The starting design was an antibody Fv set against a Zn-dependent hydroxyacylglutathione hydrolase from Paenibacillus, possibly just one domain of that enzyme.

Target: MTAREMHAQEVAMKAIDREELFILDVRNPSDFEEWKIEGRNFQLLNIPYFDLIDGVEEILDQIPSELEVLVVCAKEGSSIMVADMLAEQGRSVAYLKGGMKAGANILYR

Starting Fv: VH: EVQLQQSGPGLVKPSQTLSLTCAISGDSVNNASVSWNWIRQSPSRGLEWLGRTRYRSKWYNDYAVSVKSRITINPDTSKNQFSLQLNSVTPEDTAVYYCARMLFIRNEDSATYFFDVWGQGTMVTVSS VL: QAVVTQPASVSGSPGQSITISCTGTSSGYFEFLPVSWYQQHPGKAPKLIIYENSSRPSGISYRFSGSKSGNTASLTISGLQAEDEANYYCSSHFGGTSFGGGTKVTVL

In silico complex, binder last:
């Protein structure tokens, strides 16, 4: 399976519409604490991608199997890497096009 | 000081199972901060990672796609060692086999994986 | 997994500096993966000389330095000495470990 591309506009609309979304933010904790994508029915998990280069098997129990998982990083490169790992494990996965940097003017509050 | 000592036969006939053992001193096979790996080396393939066993609250095994259908790596906590079994060998499995410890180092902004300790190597020839 | 390539050989005279490249070839993930370098003399096991792109383990000479920019990692050996004649392998780790094909360094 290949992760699909998700744009910041779609994420913003999901937040406005109070849709469920699981976000795996693979940035460093300090960046995640500074700001993060939020929504009333969004679930967030921060695991730096460096902790995932050995594989995602150990963290799969923290990732719901029934929700699409949006993987985000500062731009998009490491999020695509992690999203592909999760897709190989059978998850429904997307990555944020352009990452948090490109999405900031729409998503940052 | 951590040391890895390999043992096992150096000659295996085609279609048989290659079996090697790696004994660990100075560390424990169930050390949750490392993984225990088999790597082989031949002139045609260079260094080739075969797989690993690791303990992270339970045992995980990961194998290279190229050998996944034929390989088993088992830890033995009572003997503090781990083994390699490679089934149905052919002459293309002729190589020097190494066991190695993969160390994980995590810093605030990075994580890295590398092989810090290697066994002495075992030349295994697959021939009639 | 990440596939990497290295030149087959590099040579230099004693006292010179040489550089060995390690370049990602397929997945595009190499840019985000730390690189390790191993030295192997004939008949011996590989020995770690660089981890995390540029870090030297204790006991490794300052003559060995590593760097990484984009999809290419480099190992530089300065002040080339006869004992540096060996094979050098880069590696990256993404689920499993990939090794480059190795570079034979010859000291002239």
């Amino acid at each position: 399976m290949t992760a699909r591309e998700m744009h910041a506009q779609e994420v913003a609309m999901k937040a406005i519409d109070r849709e469920e979304l699981f976000i795996l933010d693979v940035r460093n904790p300090s960046d995640f604490e500074e700001w993060k994508i939020e929504g009333r029915n969004f679930q967030l998990l921060n695991i730096p991608y460096f902790d995932l280069i050995d594989g995602v098997e150990e963290i799969l129990d923290q990732i719901p199997s029934e929700l699409e998982v949006l993987v985000v990083c500062a731009k998009e490169g490491s999020s695509i890497m992690v999203a592909d790992m999760l897709a190989e494990q059978g998850r429904s996965v997307a990555y944020l096009k352009g990452g948090m940097k490109a999405g900031a003017n729409i998503l940052y509050r | 000081e951590v040391q890895l000592q390999q043992s096992g036969p150096g000659l295996v006939k085609p279609s048989q199972t290659l079996s090697l053992t790696c004994a660990i001193s100075g560390d424990s096979v169930n050390n949750a901060s490392v993984s225990w790996n088999w790597i082989r080396q031949s002139p045609s393939r260079g260094l080739e990672w075969l797989g690993r066993t690791r303990y992270r609250s339970k045992w995980y095994n990961d194998y290279a796609v190229s050998v996944k259908s034929r390989i088993t790596i088992n830890p033995d906590t009572s003997k503090n060692q781990f083994s390699l079994q490679l089934n149905s060998v052919t002459p293309e499995d002729t190589a020097v086999y190494y066991c190695a410890r993969m160390l994980f180092i995590r810093n605030e902004d990075s994580a890295t994986y590398f092989f810090d300790v290697w066994g002495q190597g075992t030349m295994v020839t697959v021939s009639s | 997994q990440a596939v990497v390539t290295q030149p087959a050989s590099v040579s230099g005279s004693p006292g010179q500096s040489i550089t060995i490249s390690c370049t990602g070839t397929s997945s595009g993930y190499f840019e985000f993966l730390p690189v390790s370098w191993y030295q192997q003399h004939p008949g011996k096991a590989p020995k770690l000389i660089i981890y995390e792109n540029s870090s030297r383990p204790s006991g490794i000479s300052y003559r060995f330095s590593g760097s990484k920019s984009g999809n290419t990692a480099s190992l530089t050996i300065s002040g080339l000495q006869a004992e540096d004649e060996a094979n050098y392998y880069c590696s990256s780790h993404f689920g499993g470990t990939s090794f480059g094909g190795g570079t034979k360094v010859t000291v002239l």

All structures and binding effects described here came from computation, not experiment. Numbering runs sequentially along each chain rather than following an antibody scheme, and binder residues are marked VH or VL.

The Fv sat across a mostly helical surface with an acidic side and a hydrophobic side. In CDR-H2, VH R52, R54 and R56 formed salt bridges among target D54, E57 and E58. CDR-H3 paired VH R106 with target D51 and laid VH Y113 against target I53 and D54. CDR-L1 and CDR-L3 covered target Y49, I53, M81 and M85, with hydrogen bonds from VL Y29 to target D84 and from VL H93 to target D54. Each step was compared with the baseline, the best design up to that point.

## Step 1: VH A111R

VH A111R improved predicted binding and became the baseline. In CDR-H3, the alanine had touched only target F50. Arginine kept that contact and reached target D51 to form a salt bridge. A long, positive side chain plausibly suited this spot, where an aromatic ring lay beside an acid. The gain came even though VL F32 lost a backbone hydrogen bond to target Y49 and VL P34 left target I53.

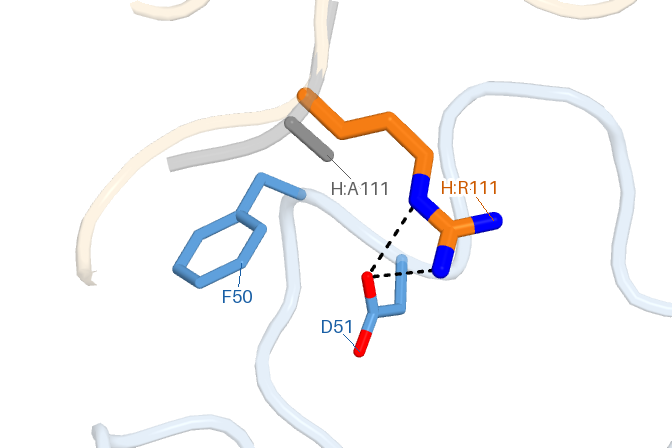
VH A111R beside target F50 and D51, with the old side chain in gray, the new one in orange and target residues in blue. In every panel, a dashed line is a polar contact in that particular model; the text goes by what most predictions agree on, which may be fewer bonds.

## Step 2: VH Y60F, E108P and Y113L

Together, VH Y60F, E108P and Y113L reduced predicted binding and were dropped. VH F60 lay against target E57 and E58 as the tyrosine had. In CDR-H3, VH P108 gave up a faint contact with target F50, and VH L113 held target I53 but lost D54. VH D109 also lost its hydrogen bond to target N28. The cost may have come from that loop, but no mutation was isolated.

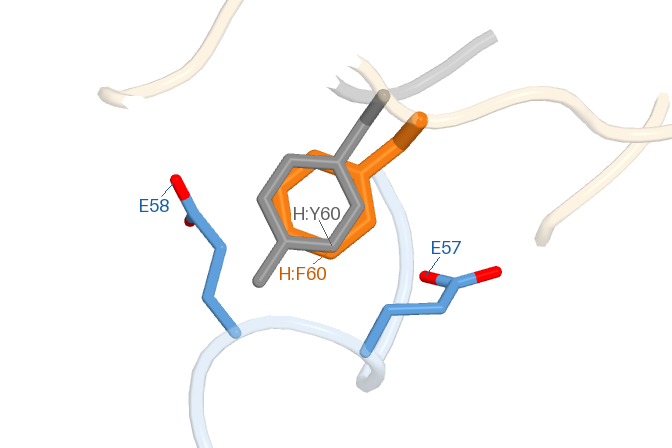
VH Y60F near target E57 and E58.

## Step 3: VL H93E

With VL H93E, predicted binding was greatly reduced, so the baseline stood. The CDR-L3 histidine had rested against target D54 and hydrogen-bonded to it. The variant could not be placed reliably, leaving its contacts unknown. Repulsion between the new carboxylate and target D54 was a likely cause.

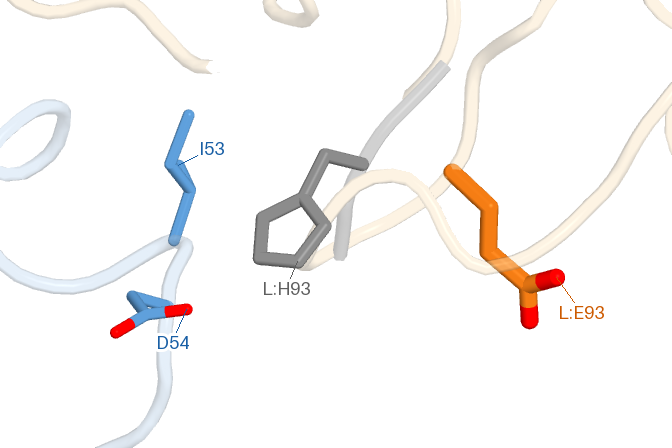
VL H93E laid onto the earlier design's pose, with target I53 and D54.

## Step 4: VH Y60F, VH D109Y and VL H93F

The combination of VH Y60F, VH D109Y and VL H93F improved predicted binding, and all three were carried forward. VL F93 gave up the hydrogen bond to target D54 but lay against both D54 and I53, while neighboring VL F94 also reached target I53. VH F60 now only grazed target E58, and VH Y109 traded a hydrogen bond to target N28 for light contact with N28 and F50.

Better burial of target I53, or one less negative charge facing an acidic surface, may have outweighed the lost polar contacts. The credit could not be divided.

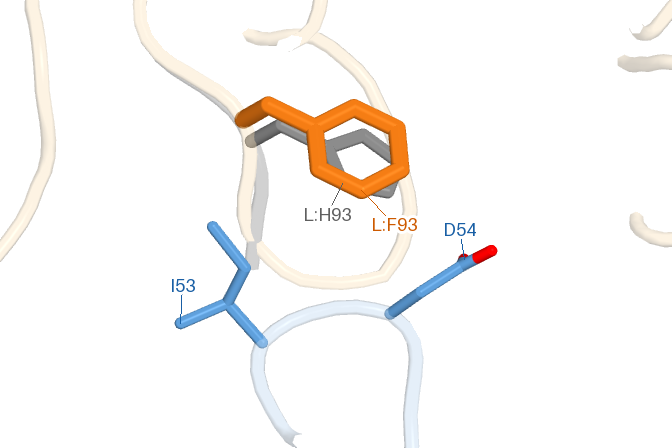
VL H93F beside target I53 and D54.

## Step 5: VH E108P

On its own, VH E108P sharply reduced predicted binding and was discarded. The glutamate had only brushed target N28 and F50, and proline made no consistent contact. CDR-H2 gained polar contacts, while VL L33 and F94 came off target I53. Because proline restricts the backbone, it may have bent CDR-H3 unfavorably and disturbed the fit elsewhere.

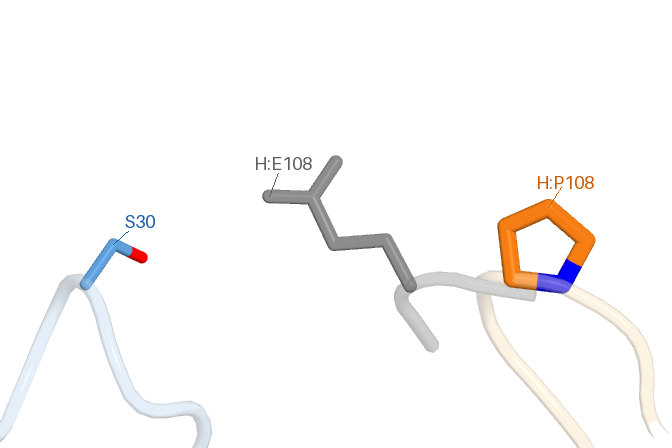
VH E108P with target S30.

## Step 6: VH F60R, VH R111K and VL F32L

Predicted binding was improved by VH F60R, VH R111K and VL F32L, which together formed the new baseline. In CDR-L1, VL L32 kept target Y49 and S78 and exchanged G77 for M81, a plausible partner for an aliphatic side chain. VH R60 still only grazed target E58, though it added positive charge nearby. VH K111 stayed on target F50 without the salt bridge to D51, so that bridge was dispensable in this combination.

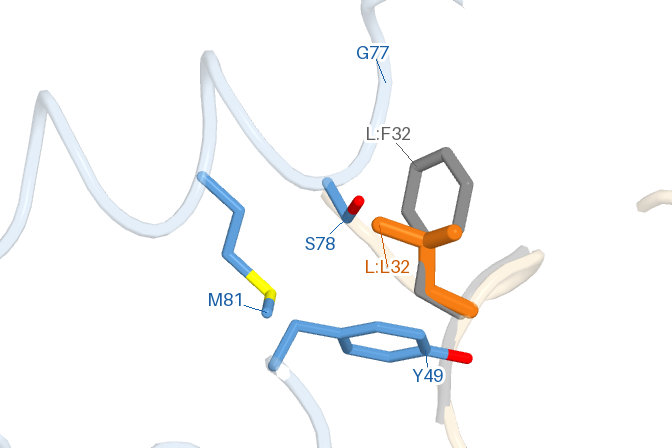
VL F32L among target Y49, G77, S78 and M81.

## Step 7: VH K111A, VL L32F and VL F94V

VH K111A, VL L32F and VL F94V left predicted binding much reduced and were not kept. VH A111 still touched target F50, but VL F32 met only target G77, losing Y49, S78 and M81. In CDR-L3, the smaller VL V94 retained target M81 but lost I53 and M85. New salt bridges from VH R56 and R60 apparently could not offset the thinner hydrophobic cover.

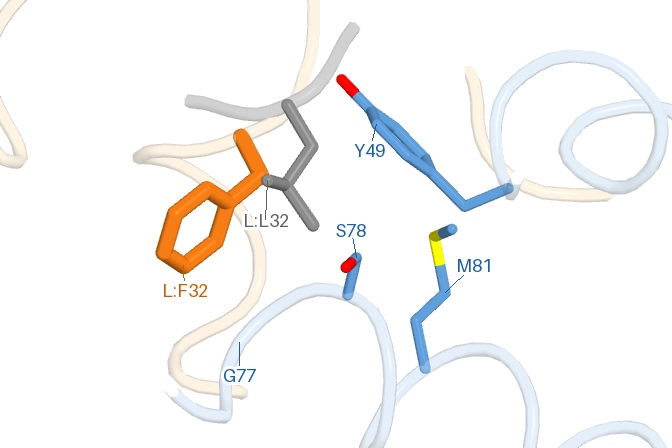
VL L32F with target Y49, G77, S78 and M81.

## Step 8: VH R106N, VH K111Y and VL F93N

A large reduction in predicted binding followed VH R106N, VH K111Y and VL F93N, and the baseline held. No dependable pose emerged. The mutations removed the arginine paired with target D51, the lysine against target F50 and the ring over target I53 and D54. Lost charge, lost hydrophobic surface or both could have been responsible.

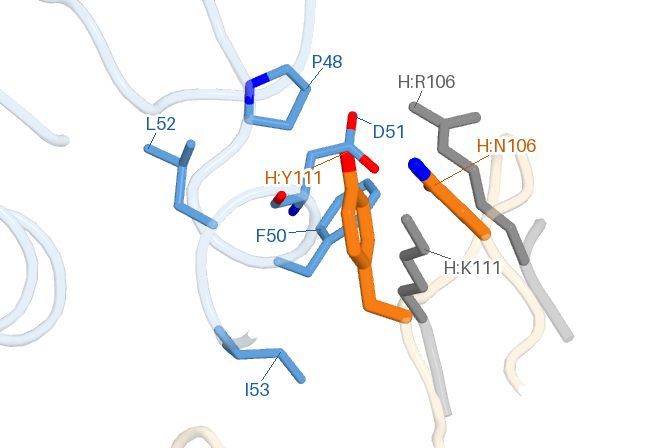
VH K111Y and R106N laid onto the earlier design's pose, with target P48, F50, D51, L52 and I53.

## Step 9: VH S110R, VL Y29R and VL L33F

VH S110R, VL Y29R and VL L33F greatly reduced predicted binding and were set aside. Locally they looked reasonable: VL R29 formed a salt bridge with target D84, VL F33 added target M81 to its contact with I53, and VH R110 skimmed target F50 as serine had. However, VL L32 lost target M81, and VL F94 lost target I53 and M85. The bulkier residues may have crowded out their neighbors.

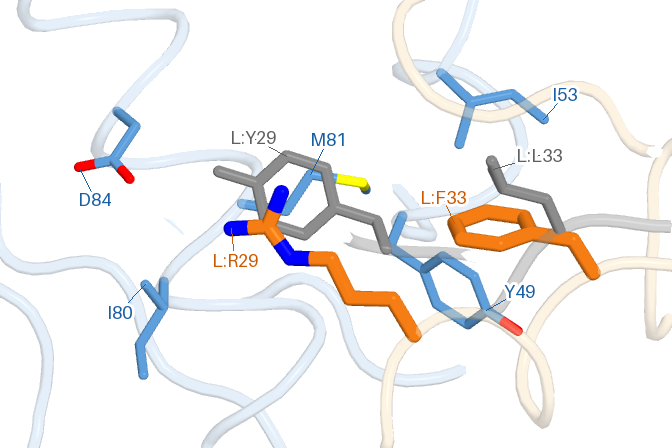
VL Y29R and L33F near target Y49, I53, I80, M81 and D84.

## Step 10: VH R60K, VL Y29I and VL L32F

For VH R60K, VL Y29I and VL L32F, predicted binding was reduced, leaving the baseline in place. VH K60 remained marginal at target E58. VL I29 kept target M81, but its hydrocarbon side chain could not hydrogen-bond to target D84. VL F32 touched target G77, S78 and M81 but not Y49. Either CDR-L1 loss could have contributed.

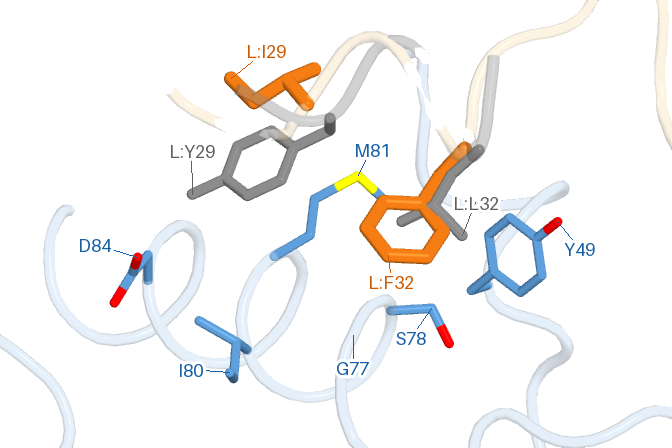
VL L32F and Y29I with target Y49, G77, S78, I80, M81 and D84.

## Step 11: VH R106L, VL L32I and VL F94Y

Combining VH R106L, VL L32I and VL F94Y reduced predicted binding steeply, and none was retained. VH L106 lost both the salt bridge to target D51 and the contact with F50, while VL Y94 held target M81 and M85 but not I53. These losses seemed likelier causes than VL I32, which preserved the leucine's contacts and added a backbone hydrogen bond to target Y49.

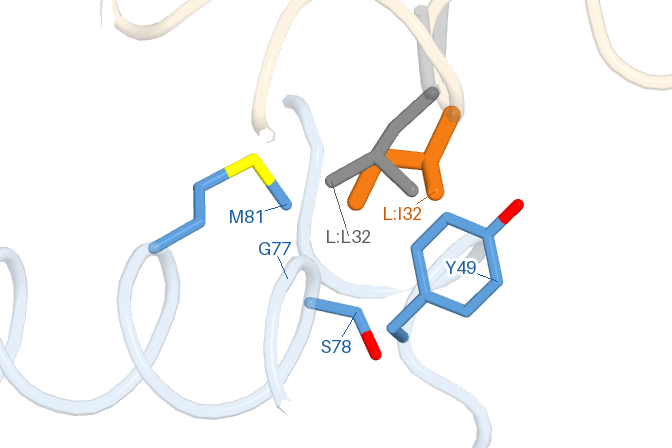
VL L32I among target Y49, G77, S78 and M81.

## Step 12: VH K111A, VH Y113L and VL F94L

Predicted binding was strongly reduced with VH K111A, VH Y113L and VL F94L, so these were dropped. VH A111 and L113 touched the same target residues as before, though with smaller side chains and one less positive charge. VL L94 kept target M81 and M85 but lost I53, as valine and tyrosine had. Phenylalanine seemed best shaped to span this patch, although its replacements always came with other mutations.

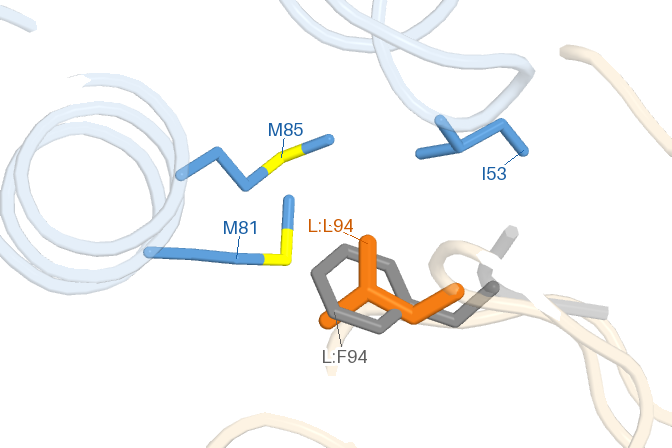
VL F94L beside target I53, M81 and M85.

## Step 13: VH Y109A, VH Y113P and VL L33R

VH Y109A, VH Y113P and VL L33R reduced predicted binding by a wide margin and were abandoned. The complex could not be modelled with confidence. VH Y109 had been peripheral, but VH Y113 and VL L33 had both covered target I53. A proline in CDR-H3 and a charge beside that hydrophobic residue were each plausible liabilities.

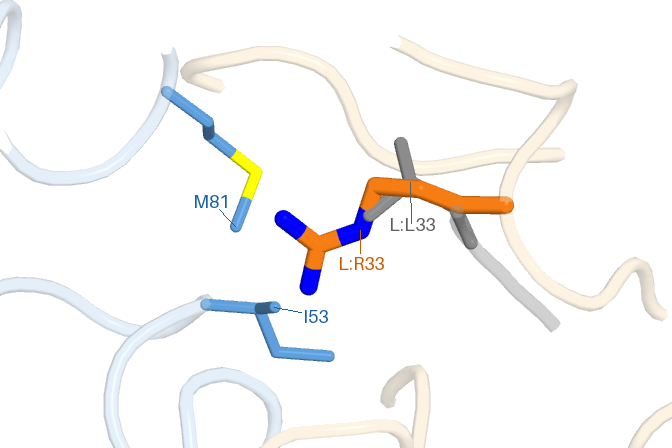
VL L33R laid onto the earlier design's pose, with target I53 and M81.

## Step 14: VH R56Y, VH E108N and VL L32H

After VH R56Y, VH E108N and VL L32H, predicted binding was heavily reduced, and the baseline stayed. The Fv shifted on the target. VH Y56 left target E58, and VH N108 only brushed target F50. The more polar VL H32 held target Y49, adding a backbone hydrogen bond, but lost S78 and M81. VH K111 and Y113 found polar contacts with target D54, which apparently did not compensate for the loosened light chain, including VL Y29's lost bond to target D84.

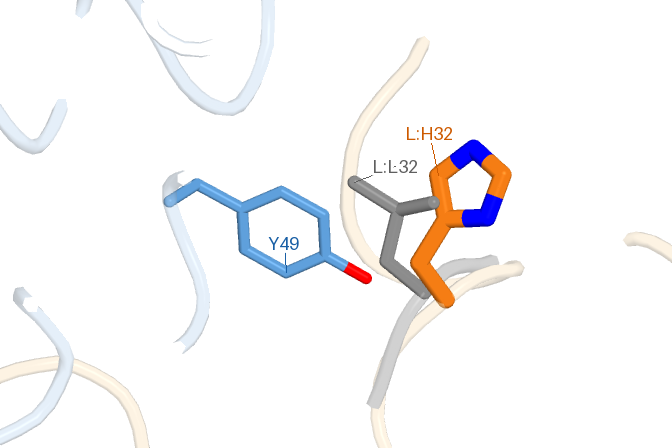
VL L32H with target Y49, the old binder laid onto the new pose.

## Step 15: VL Y29M

The single mutation VL Y29M reduced predicted binding and was not adopted. Methionine kept the contact with target M81 but lost the hydrogen bond to D84, and VL L33 slipped off target I53. Read alongside the isoleucine and arginine variants, this suggested that tyrosine fitted by combining a ring for target M81 with a hydroxyl for D84.

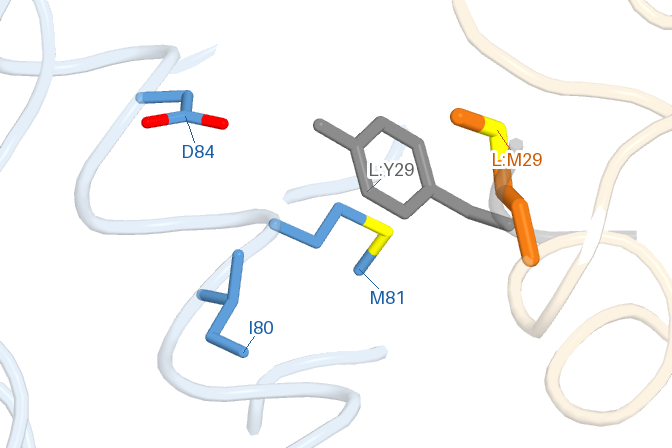
VL Y29M near target I80, M81 and D84.

## Step 16: VH S110G

VH S110G reduced predicted binding, so serine remained. Both residues made only slight contact with target F50, and the contacts did not explain the result. Glycine may have made CDR-H3 too flexible.

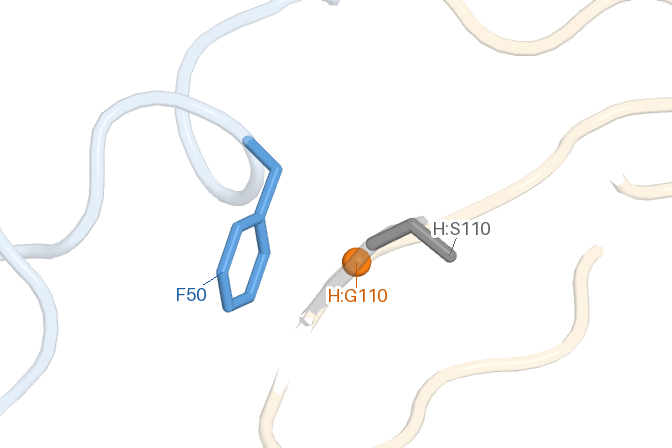
VH S110G beside target F50.

## Step 17: VH E108P, VH Y113L and VL E31A

With VH E108P, VH Y113L and VL E31A, predicted binding was greatly reduced, and the baseline was retained. VL position 31 had no lasting target contact either way. VH P108 lost its faint contacts, VH L113 lost target D54, and VL F94 and G95 both let go of target I53. The proline had been costly alone in step 5, making it the leading suspect.

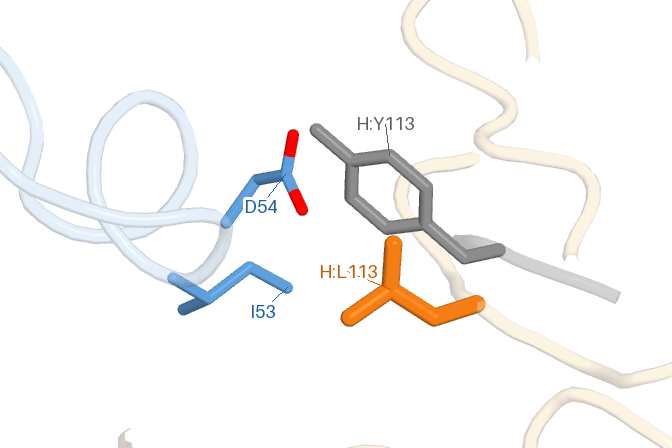
VH Y113L beside target I53 and D54.

## The final design

The best design was the one from step 6, with greatly improved predicted binding over the start and a confidently modelled interface. It carried VH Y60R, D109Y and A111K, and VL F32L and H93F.

Final Fv: VH: EVQLQQSGPGLVKPSQTLSLTCAISGDSVNNASVSWNWIRQSPSRGLEWLGRTRYRSKWRNDYAVSVKSRITINPDTSKNQFSLQLNSVTPEDTAVYYCARMLFIRNEYSKTYFFDVWGQGTMVTVSS VL: QAVVTQPASVSGSPGQSITISCTGTSSGYFELLPVSWYQQHPGKAPKLIIYENSSRPSGISYRFSGSKSGNTASLTISGLQAEDEANYYCSSFFGGTSFGGGTKVTVL

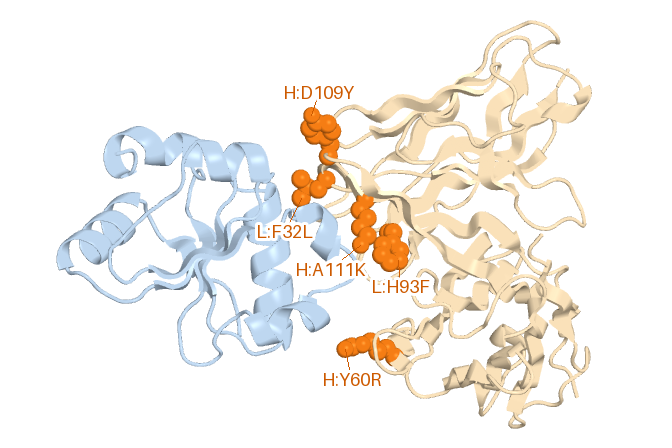
The whole final complex, with the target in pale blue, the binder in pale orange and side chains that differ from the start as orange spheres.

The predictions favored close hydrophobic cover of target I53 and M81, with positive charge along the acidic edge. Target I53 was surrounded by VH Y113 and VL L33, F93 and F94, and its backbone hydrogen-bonded to that of VL G95. The favored side chains were phenylalanine at VL 94 to span target I53, M81 and M85, leucine at VL 32 against target Y49, S78 and M81, and tyrosine at VL 29 to reach target M81 and D84. On the acidic side, VH R52 and R54 paired with target D54, VH R56 lay against target E58, and VH R106 paired with target D51. A long basic residue at VH 111 suited target F50.

The predictions disfavored an acid at VL 93, proline or glycine at VH 108 and 110 respectively, and methionine in place of VL Y29. Less certainly, since those mutations came in groups, they also disfavored replacing VH R106, VH Y113 or VL F94. Extra salt bridges were not enough to rescue designs whose hydrophobic contacts had loosened.